# Antibody side chains at the surface of a rat coronavirus protein

The target is the 12.7 kDa non-structural protein of rat coronavirus, or possibly one domain of it. Its site is largely helical, with aromatic and aliphatic side chains flanked by charged ones.

Target sequence: MEIWHVSDARLRRTRDFGVTRLEDFCFQFNYIQPRVGYCRVPLKAWCSNQGKFAAQFTLKSCEKSGQEKVITSFTAYDKTVKKAVSKLVEEAVDFIIWRATYLERNV

Starting antibody Fv: VH: QVQLVQSGAEVKKPGASVKVSCKASGYSFTNIWFHWVRQAPGQGLEWMGRIYTTYGLTKYAPRLQDRVTMTRDTSTSTVYMELSSLRSEDTAVYYCARDADYDSEEVAGMAYWGQGTTVTVSS VL: DVVMTQSPLSLPVTLGQPASISCKSSQSLLLENGQTLLNWFQQRPGQSPRRLIYKASNRASGVPDRFSGSGSGTDFTLKISRVEAEDVGVYYCMQFGHYPPTFGQGTRLEIK

Predicted structure:
Amino acid sequence: MEIWHVSDARLRRTRDFGVTRLEDFCFQFNYIQPRVGYCRVPLKAWCSNQGKFAAQFTLKSCEKSGQEKVITSFTAYDKTVKKAVSKLVEEAVDFIIWRATYLERNV
Amino acid sequence: QVQLVQSGAEVKKPGASVKVSCKASGYSFTNIWFHWVRQAPGQGLEWMGRIYTTYGLTKYAPRLQDRVTMTRDTSTSTVYMELSSLRSEDTAVYYCARDADYDSEEVAGMAYWGQGTTVTVSS
Amino acid sequence: DVVMTQSPLSLPVTLGQPASISCKSSQSLLLENGQTLLNWFQQRPGQSPRRLIYKASNRASGVPDRFSGSGSGTDFTLKISRVEAEDVGVYYCMQFGHYPPTFGQGTRLEIK
Repeated sequence: MEIWHVSDARLRRTRDFGVTRLEDFCFQFNYIQPRVGYCRVPLKAWCSNQGKFAAQFTLKSCEKSGQEKVITSFTAYDKTVKKAVSKLVEEAVDFIIWRATYLERNV
Repeated sequence: QVQLVQSGAEVKKPGASVKVSCKASGYSFTNIWFHWVRQAPGQGLEWMGRIYTTYGLTKYAPRLQDRVTMTRDTSTSTVYMELSSLRSEDTAVYYCARDADYDSEEVAGMAYWGQGTTVTVSS
Repeated sequence: DVVMTQSPLSLPVTLGQPASISCKSSQSLLLENGQTLLNWFQQRPGQSPRRLIYKASNRASGVPDRFSGSGSGTDFTLKISRVEAEDVGVYYCMQFGHYPPTFGQGTRLEIK
């Protein structure tokens, strides 16, 4: 991905595609509020990809020191922005619940 | 205690679909991962996918993701697995498995298993 | 996928003697939090699988203390200190720290 386009209008559109659900899970599980971006996949990469659009965000937590910690990044591809973002949200929410279940000390 | 009771044996033709149910009792049904695992005759175990009951979130084995659907019904404490476009190689015993409650020291997957459901695919 | 390789695949044992089953993974199973999500299951003839060991070395509730698990990284072992008649069956290791979760091919334990 060469360019990520994020604006208030496009950010509001990604919220319509399920980003609000991801925001709720990040809040509930004490992650930094997500910033979801998307872009059109460059033509030279289309032959190796399943779709024209990519969606991405980086899952971060805030340590007691106040420092941000990167947990992981998610990227999803589809033919439309809506589908790419929806796929991204499903993968991220699954990861959040899986991590809370099996990787947290008090689980 | 926790019991997982699965639906009865099924005989299907190639190209059909099958839906296996798994009714849970004993403990809370929500906030739990359920898994589906199958075993072909004389062979080992194959993980098919998982479902988180609160949200109905699913993740499937990559080899099956275009043919498998997992759902749950919280009102009946039941999880379902549906496999479409059946082939003879789908002949197997299908198991549901449930994690232990996460407030115990035994937090790890697949603590409780159903009795299995035999699915036979033949022409 | 992470490949789980068990050895031996067939294990005849004399009653009262120890048994040892190896499970090796194609990738390290050590996770970021220091845990290892490796389980051992027993499947008696005609029955559903039963969890014996979780997180590589912890016995599940109700499992006799003659069963123990050990290992780290890529090499894991299930031991039975004294095999009893009810131990006949197939033993599987499984990892679920990497997607997708994967099982070993199984080890059939039989009494000589």

Numbering runs sequentially along each chain, without an antibody numbering scheme. The site centres on the target's helical stretch from Glu91 to Leu103, with Phe25 and Gln28 nearby. All structures and binding outcomes here are computed rather than measured. Each design is compared with the parent sequence, meaning the best one so far.

1. How does heavy-chain R50K + D99L + Y102V stack up against the starting sequence? Far behind it in predicted binding. In the parent, heavy-chain Arg50 forms a salt bridge with target Asp94, heavy-chain Asp99 hydrogen-bonds to target Tyr102, and heavy-chain Tyr102 rests on target Thr101. The variant has no reliable pose. Disturbing both polar links may be the cause, but the swaps cannot be separated.

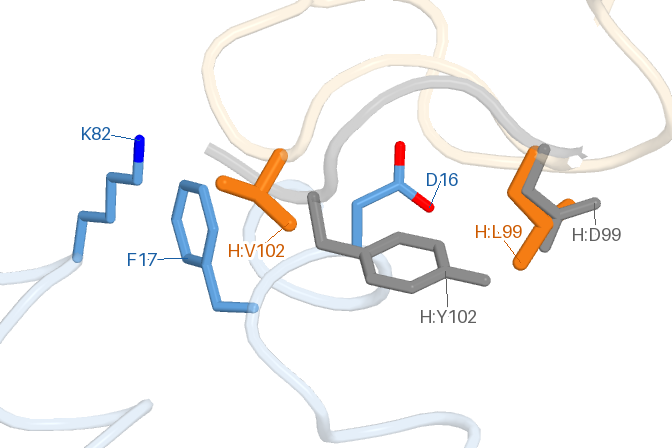
Heavy-chain Y102V + D99L with target Asp16, Phe17 and Lys82, the parent overlaid on the new pose, with old side chains gray, new ones orange and target residues blue. Throughout, dashed lines are the polar contacts of just the one model drawn; the description keeps to bonds found in a majority of the models.

2. Should light-chain E32L + Q35F + F96I go into affinity maturation? No; the set is predicted to undermine binding. Light-chain Glu32 pairs with target Arg99 in the parent, while target Tyr102 lies against light-chain Phe96 and grazes light-chain Gln35. Leucine cannot replace that charge pairing, a plausible cost, although the new contacts are too uncertain to describe.

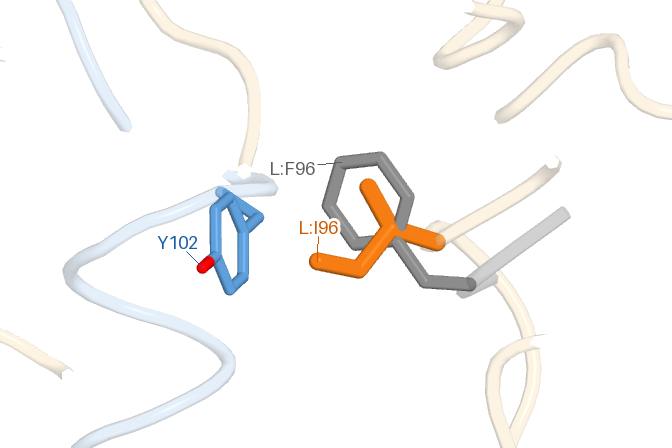
Light-chain F96I beside target Tyr102.

3. How would binding shift with heavy-chain W33Y and light-chain F96L + P101D? It is predicted to strengthen, and this becomes the parent sequence. In CDR-H1, tyrosine trades tryptophan's hydrogen bond to target Thr101 for one to the target's Trp98 backbone. It leaves target Ile97 but still covers Trp98, Thr101 and Tyr102. In CDR-L3, light-chain Leu96 keeps the contact with target Tyr102, and position 101 has no steady contact before or after. The tyrosine may fit the helix better, though no swap is isolated.

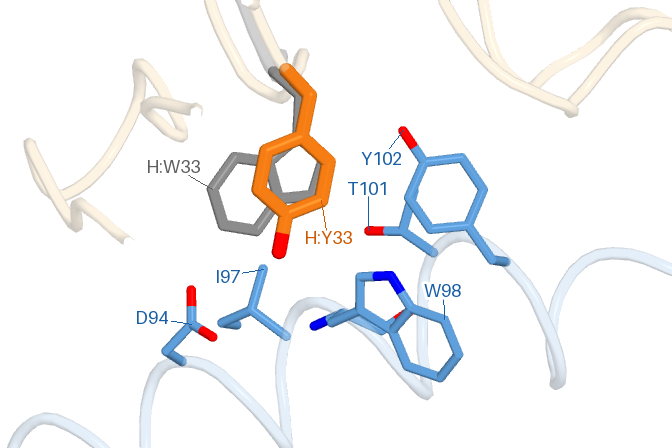
Heavy-chain W33Y among target Asp94, Ile97, Trp98, Thr101 and Tyr102.

4. What do heavy-chain R50M and light-chain E32Y + Q35S do to recognition of the target? Predicted recognition suffers badly. The swaps remove the charges that pair with target Asp94 and Arg99, and shorten a glutamine that only brushes target Asn106. No dependable pose emerges, perhaps because those salt bridges help orient the antibody.

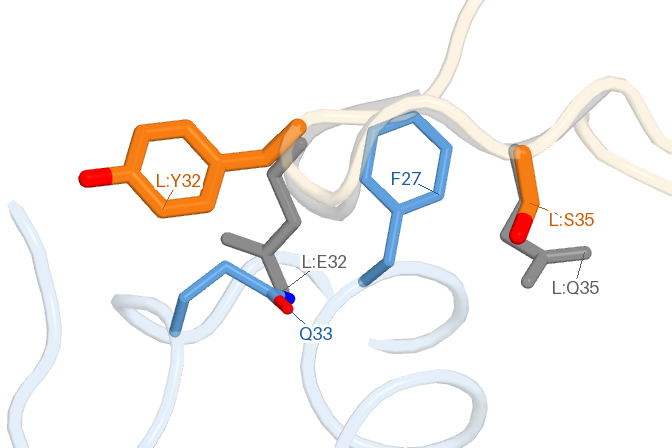
Light-chain E32Y + Q35S with target Phe27 and Gln33, the parent overlaid on the new pose.

5. Is binding preserved with heavy-chain Y102I and light-chain L31H + Q35I? Preserved and improved, by prediction, so all three carry forward. In CDR-L1, light-chain His31 keeps leucine's contact with target Leu103, and light-chain Ile35 and Leu37 join it as Asn33 withdraws. Heavy-chain Ile102 only skims the target, where tyrosine lay against Thr101 and Arg105. Better nonpolar cover for target Leu103 may outweigh that loss.

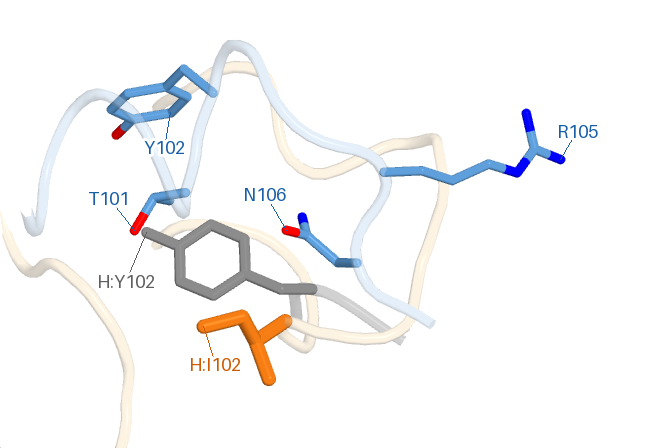
Heavy-chain Y102I near target Thr101, Tyr102, Arg105 and Asn106.

6. Where does a design with heavy-chain Y33H + A108F and light-chain G97R stand against the parent sequence? Far behind in modelled binding. Heavy-chain His33 retains only target Thr101, losing tyrosine's broad packing and backbone hydrogen bond. Heavy-chain Phe108 gains packing against target Tyr102 and Arg105, but heavy-chain His35 loses its hydrogen bond to that tyrosine. Light-chain Arg97 hardly reaches target Trp98, and light-chain Glu32 switches from target Arg99 to Lys69. The added contacts apparently cannot offset a weakened centre.

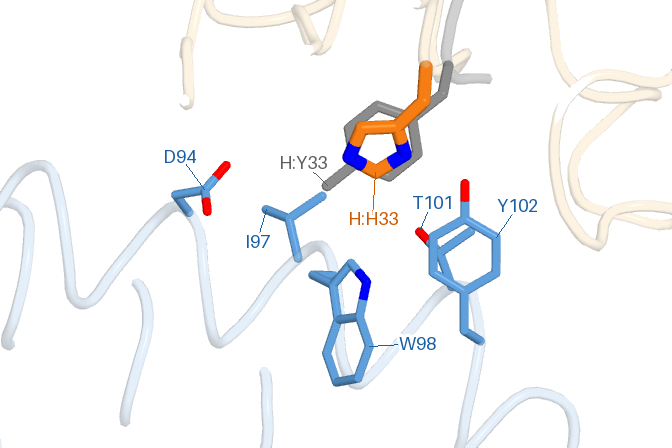
Heavy-chain Y33H among target Asp94, Ile97, Trp98, Thr101 and Tyr102.

7. Do heavy-chain E105Y + G109W and light-chain I35V belong in affinity maturation? They are optional; predicted binding is about the same, and the parent stays. The larger CDR-H3 residues engage target Asn106 and Tyr102 respectively, and light-chain Val35 still meets target Leu103. However, light-chain His31 and Leu37 lose contact with that leucine, so gains and losses may cancel.

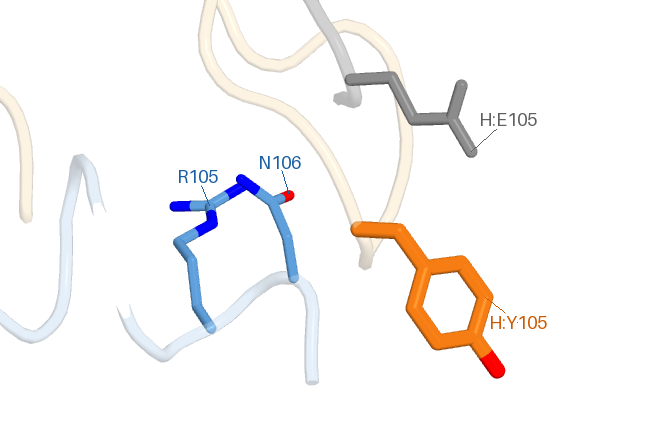
Heavy-chain E105Y with target Arg105 and Asn106, the parent overlaid on the new pose.

8. Would binding move if the antibody took on heavy-chain I102L + A108G and light-chain H31L? It is not expected to, and the parent is kept. Heavy-chain Leu102 picks up target Arg105, while heavy-chain Gly108, like alanine, only grazes target Tyr102. Light-chain position 31 meets target Leu103 with either side chain, suggesting some latitude there.

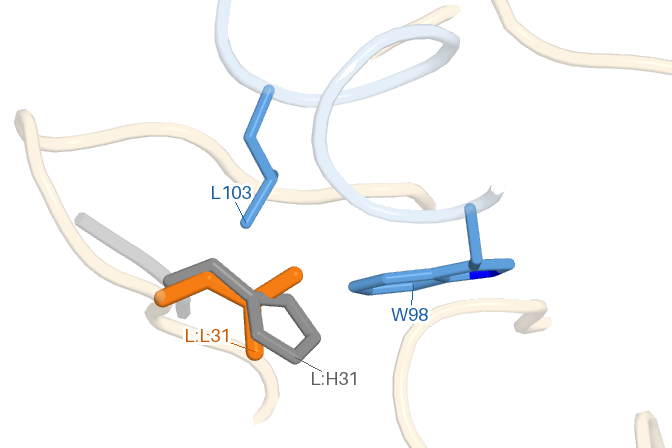
Light-chain H31L beside target Trp98 and Leu103.

9. How is recognition affected by heavy-chain R50L + L57N and light-chain L37R? It is predicted to suffer severely. The heavy-chain swaps remove the charge facing target Asp94 and make the residue against target Val93 polar. The light-chain swap puts a charge where leucine nestles among target Trp98, Tyr102 and Leu103. Each looks chemically mismatched, though the variant cannot be placed with confidence.

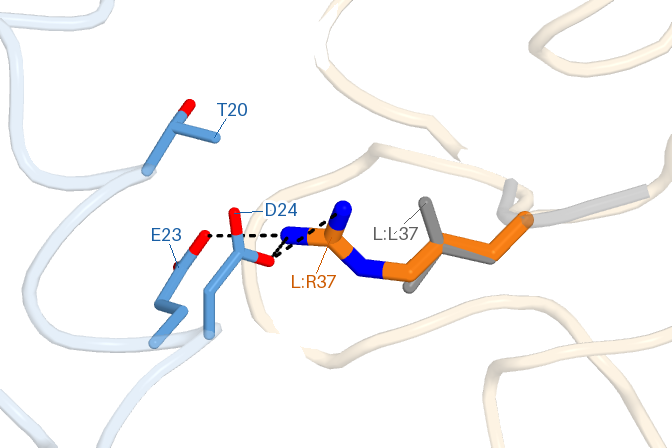
Light-chain L37R with target Thr20, Glu23 and Asp24, the parent overlaid on the new pose.

10. Does binding hold up with heavy-chain L57V + D101P and light-chain T36I? Yes, with a slight predicted improvement, making this the parent sequence. In CDR-H2, heavy-chain Val57 touches target Val93, Asp94 and Ile97, where leucine reached only Val93, and heavy-chain Arg50 gains packing against target Trp98. The compact valine may sit more snugly. The other swapped positions have no steady contact before or after, but could influence loop shape.

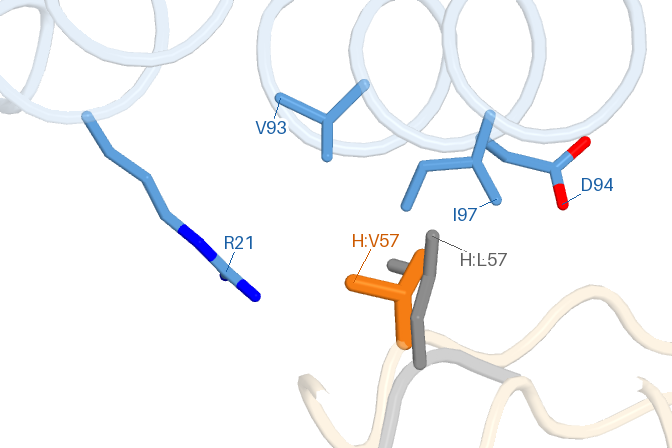
Heavy-chain L57V among target Arg21, Val93, Asp94 and Ile97.

11. How do heavy-chain D99N + A108P and light-chain H31L compare with the parent sequence? Predicted binding falls far behind, with no trustworthy pose. Asparagine removes the charge from the CDR-H3 aspartate that hydrogen-bonds to target Tyr102, and proline constrains the same loop at a point of marginal contact. These are likelier causes than light-chain H31L, which is tolerated in design 8.

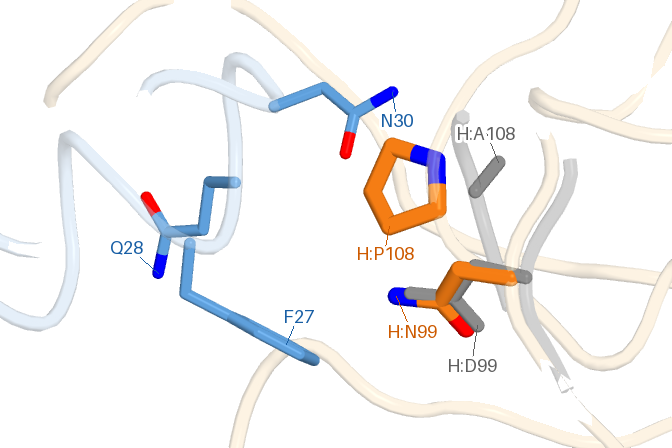
Heavy-chain D99N + A108P with target Phe27, Gln28 and Asn30, the parent overlaid on the new pose.

12. Is heavy-chain R50H + Y52H + Y55W worth taking into affinity maturation? No; it is expected to reduce binding. Heavy-chain His50 offers target Asp94 a hydrogen bond in place of a salt bridge and no longer reaches target Trp98. Heavy-chain His52 keeps target Ile97, while heavy-chain Trp55 keeps target Phe25 and Ile97 but lacks tyrosine's hydrogen bond to Gln28. Much of the CDR-H2 packing survives, so weaker polar pairing may be responsible.

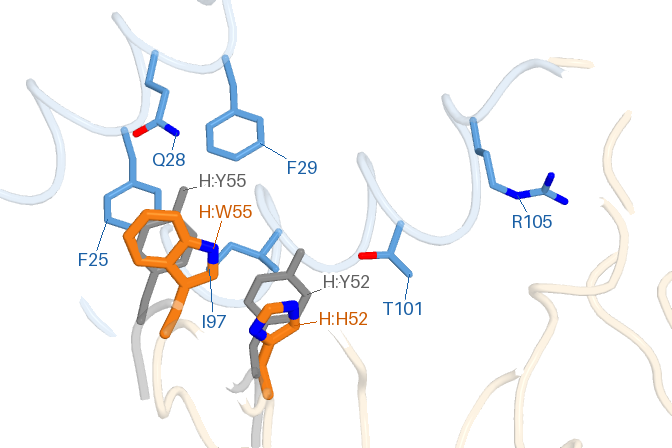
Heavy-chain Y55W + Y52H with target residues including Phe25, Gln28 and Ile97.

13. What would heavy-chain R50K + V57H + G109V do to binding? It is predicted to weaken. Heavy-chain Lys50 keeps the salt bridge to target Asp94 but loses target Trp98. Heavy-chain His57 adds hydrogen bonds to target Arg21 and Asp94, and heavy-chain Val109 settles against target Tyr102. Given these gains, the contacts do not readily explain the decline; arginine's flat, charged end may provide a fit that lysine cannot.

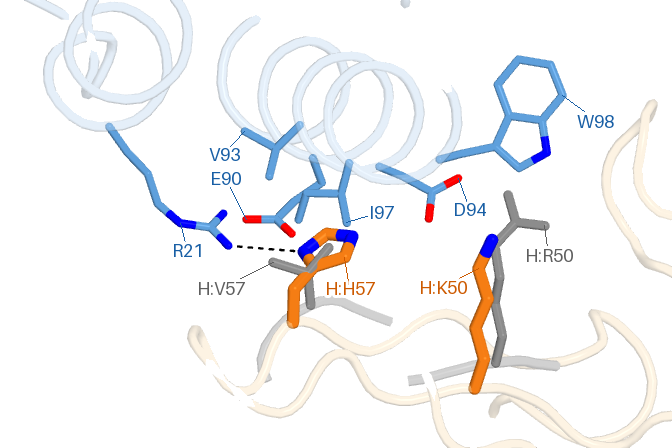
Heavy-chain V57H + R50K with target residues including Arg21, Asp94 and Trp98.

14. How well is the target recognised after heavy-chain Y33V + R50N + E105H? Much less well, according to the prediction. Valine lacks the ring and hydroxyl that tyrosine presents around target Trp98, and asparagine cannot form a salt bridge with target Asp94. Heavy-chain Glu105 has no steady contact to lose, so suspicion falls on the first two swaps, though the new pose is unresolved.

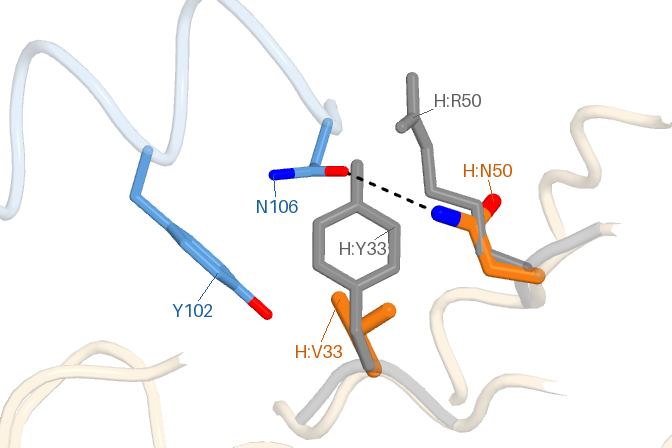
Heavy-chain Y33V + R50N with target Tyr102 and Asn106, the parent overlaid on the new pose.

15. Is binding maintained with heavy-chain D99L and light-chain I35L + K55S? No, modelled binding is greatly reduced. Heavy-chain Leu99 still touches target Tyr102 but cannot hydrogen-bond to it, and light-chain Leu37 loses target Trp98 and Tyr102. Light-chain Leu35 keeps target Leu103, and light-chain position 55 has no steady contact either way. The lost aspartate is the likeliest cause, suggesting that packing alone does not satisfy the target's tyrosine.

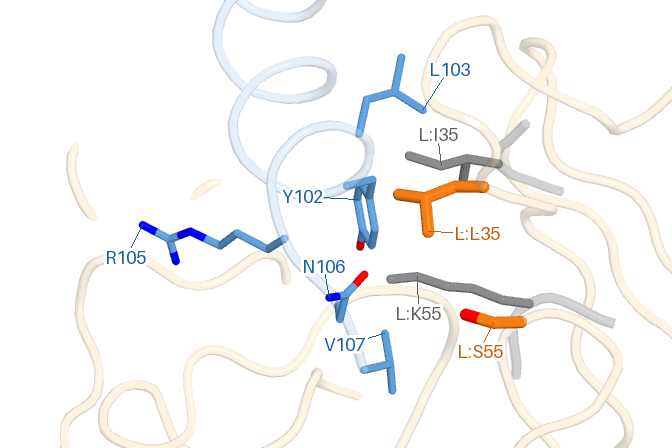
Light-chain I35L + K55S near target Tyr102, Leu103, Arg105, Asn106 and Val107.

16. How do heavy-chain Y33L + R50L and light-chain N33V fare against the parent sequence? They trail far behind in predicted binding. Light-chain Asn33 has no stable contact in the parent, whereas the two leucines remove the hydrogen-bond donor for the target's Trp98 backbone and the charge facing target Asp94. No convincing pose appears, consistent with both heavy-chain positions needing more than hydrophobic bulk.

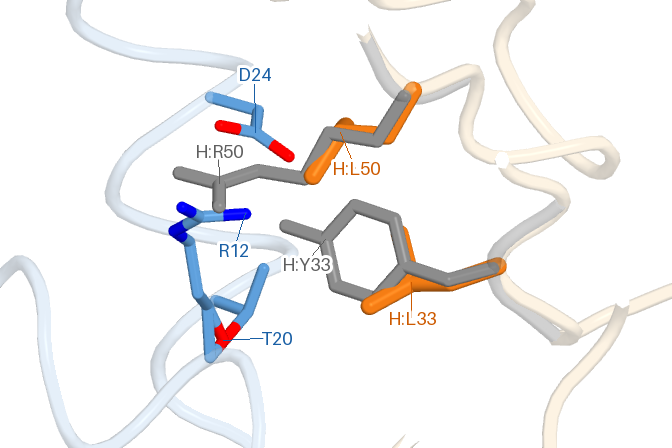
Heavy-chain Y33L + R50L with target Arg12, Thr20 and Asp24, the parent overlaid on the new pose.

17. Should affinity maturation take up heavy-chain Y52T and light-chain H31F + G97F? No; computed binding declines. Heavy-chain Thr52 still meets target Ile97, light-chain Phe31 adds target Arg99 to its Leu103 contact, and light-chain Phe97 presses on target Trp98 and Leu103. Yet light-chain Glu32 loses its salt bridge to target Arg99, and heavy-chain Tyr55 its hydrogen bond to target Gln28. The added bulk may displace more useful interactions.

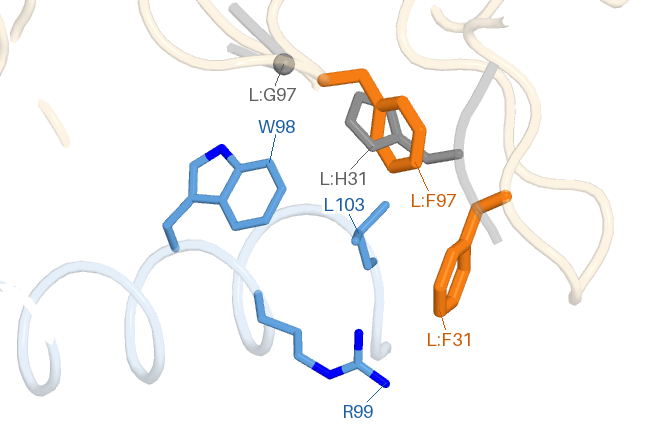
Light-chain H31F + G97F beside target Trp98, Arg99 and Leu103.

18. How would binding respond to heavy-chain I102Y and light-chain H31L + I35L? It is predicted to stay roughly level, so the parent remains. Heavy-chain Tyr102 makes a backbone hydrogen bond to target Arg105, where isoleucine has no steady contact. Both new light-chain leucines touch target Leu103, although light-chain Leu37 lets go of it. This patch seems to accept several similar arrangements.

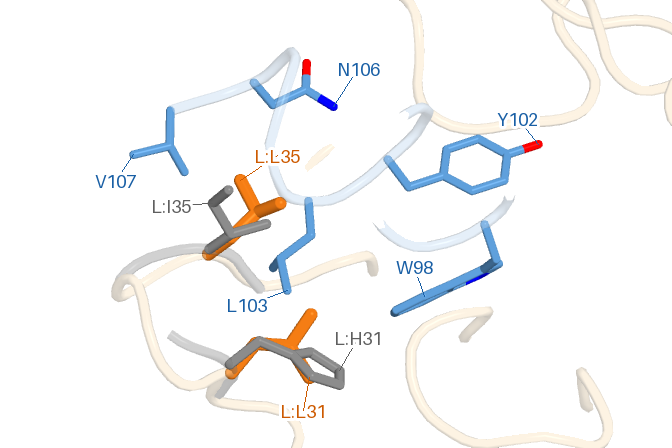
Light-chain I35L + H31L near target Trp98, Tyr102, Leu103, Asn106 and Val107.

The best overall is design 10, carrying heavy-chain W33Y + L57V + D101P + Y102I and light-chain L31H + Q35I + T36I + F96L + P101D. Its predicted binding is far better than that of the starting antibody, and its interface is modelled with moderate confidence.

Final sequence: VH: QVQLVQSGAEVKKPGASVKVSCKASGYSFTNIYFHWVRQAPGQGLEWMGRIYTTYGVTKYAPRLQDRVTMTRDTSTSTVYMELSSLRSEDTAVYYCARDAPIDSEEVAGMAYWGQGTTVTVSS VL: DVVMTQSPLSLPVTLGQPASISCKSSQSLLHENGIILLNWFQQRPGQSPRRLIYKASNRASGVPDRFSGSGSGTDFTLKISRVEAEDVGVYYCMQLGHYPDTFGQGTRLEIK

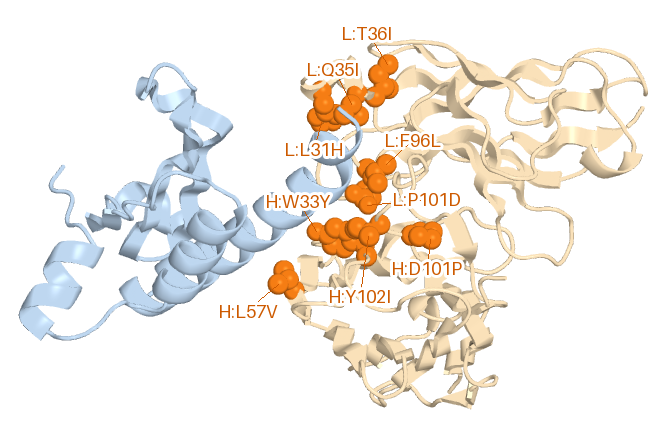
The whole final complex, with the target pale blue, the antibody pale orange and side chains that differ from the start as orange spheres.

Because the swaps come in groups, preferences at single positions are inferences. The predictions most consistently favor three heavy-chain anchors: Tyr33, lying across the target helix and hydrogen-bonding to its Trp98 backbone; Arg50, pairing with target Asp94; and Asp99, hydrogen-bonding to target Tyr102 alongside heavy-chain His35. Every design that replaces one of these three fares worse, even with lysine for arginine or asparagine for aspartate.

Around them, the predictions favor heavy-chain Tyr52, Tyr55 and a compact Val57 over target Ile97, aliphatic light-chain residues at 35, 37 and 96 around target Tyr102 and Leu103, and an acidic light-chain Glu32 opposite target Arg99. Light-chain position 31 accepts histidine or leucine, and heavy-chain position 102 accepts isoleucine, leucine or tyrosine. The predictions argue against a positive charge at light-chain 37, bulk at light-chain 97, and extra packing that comes at the cost of the central salt bridges and hydrogen bonds.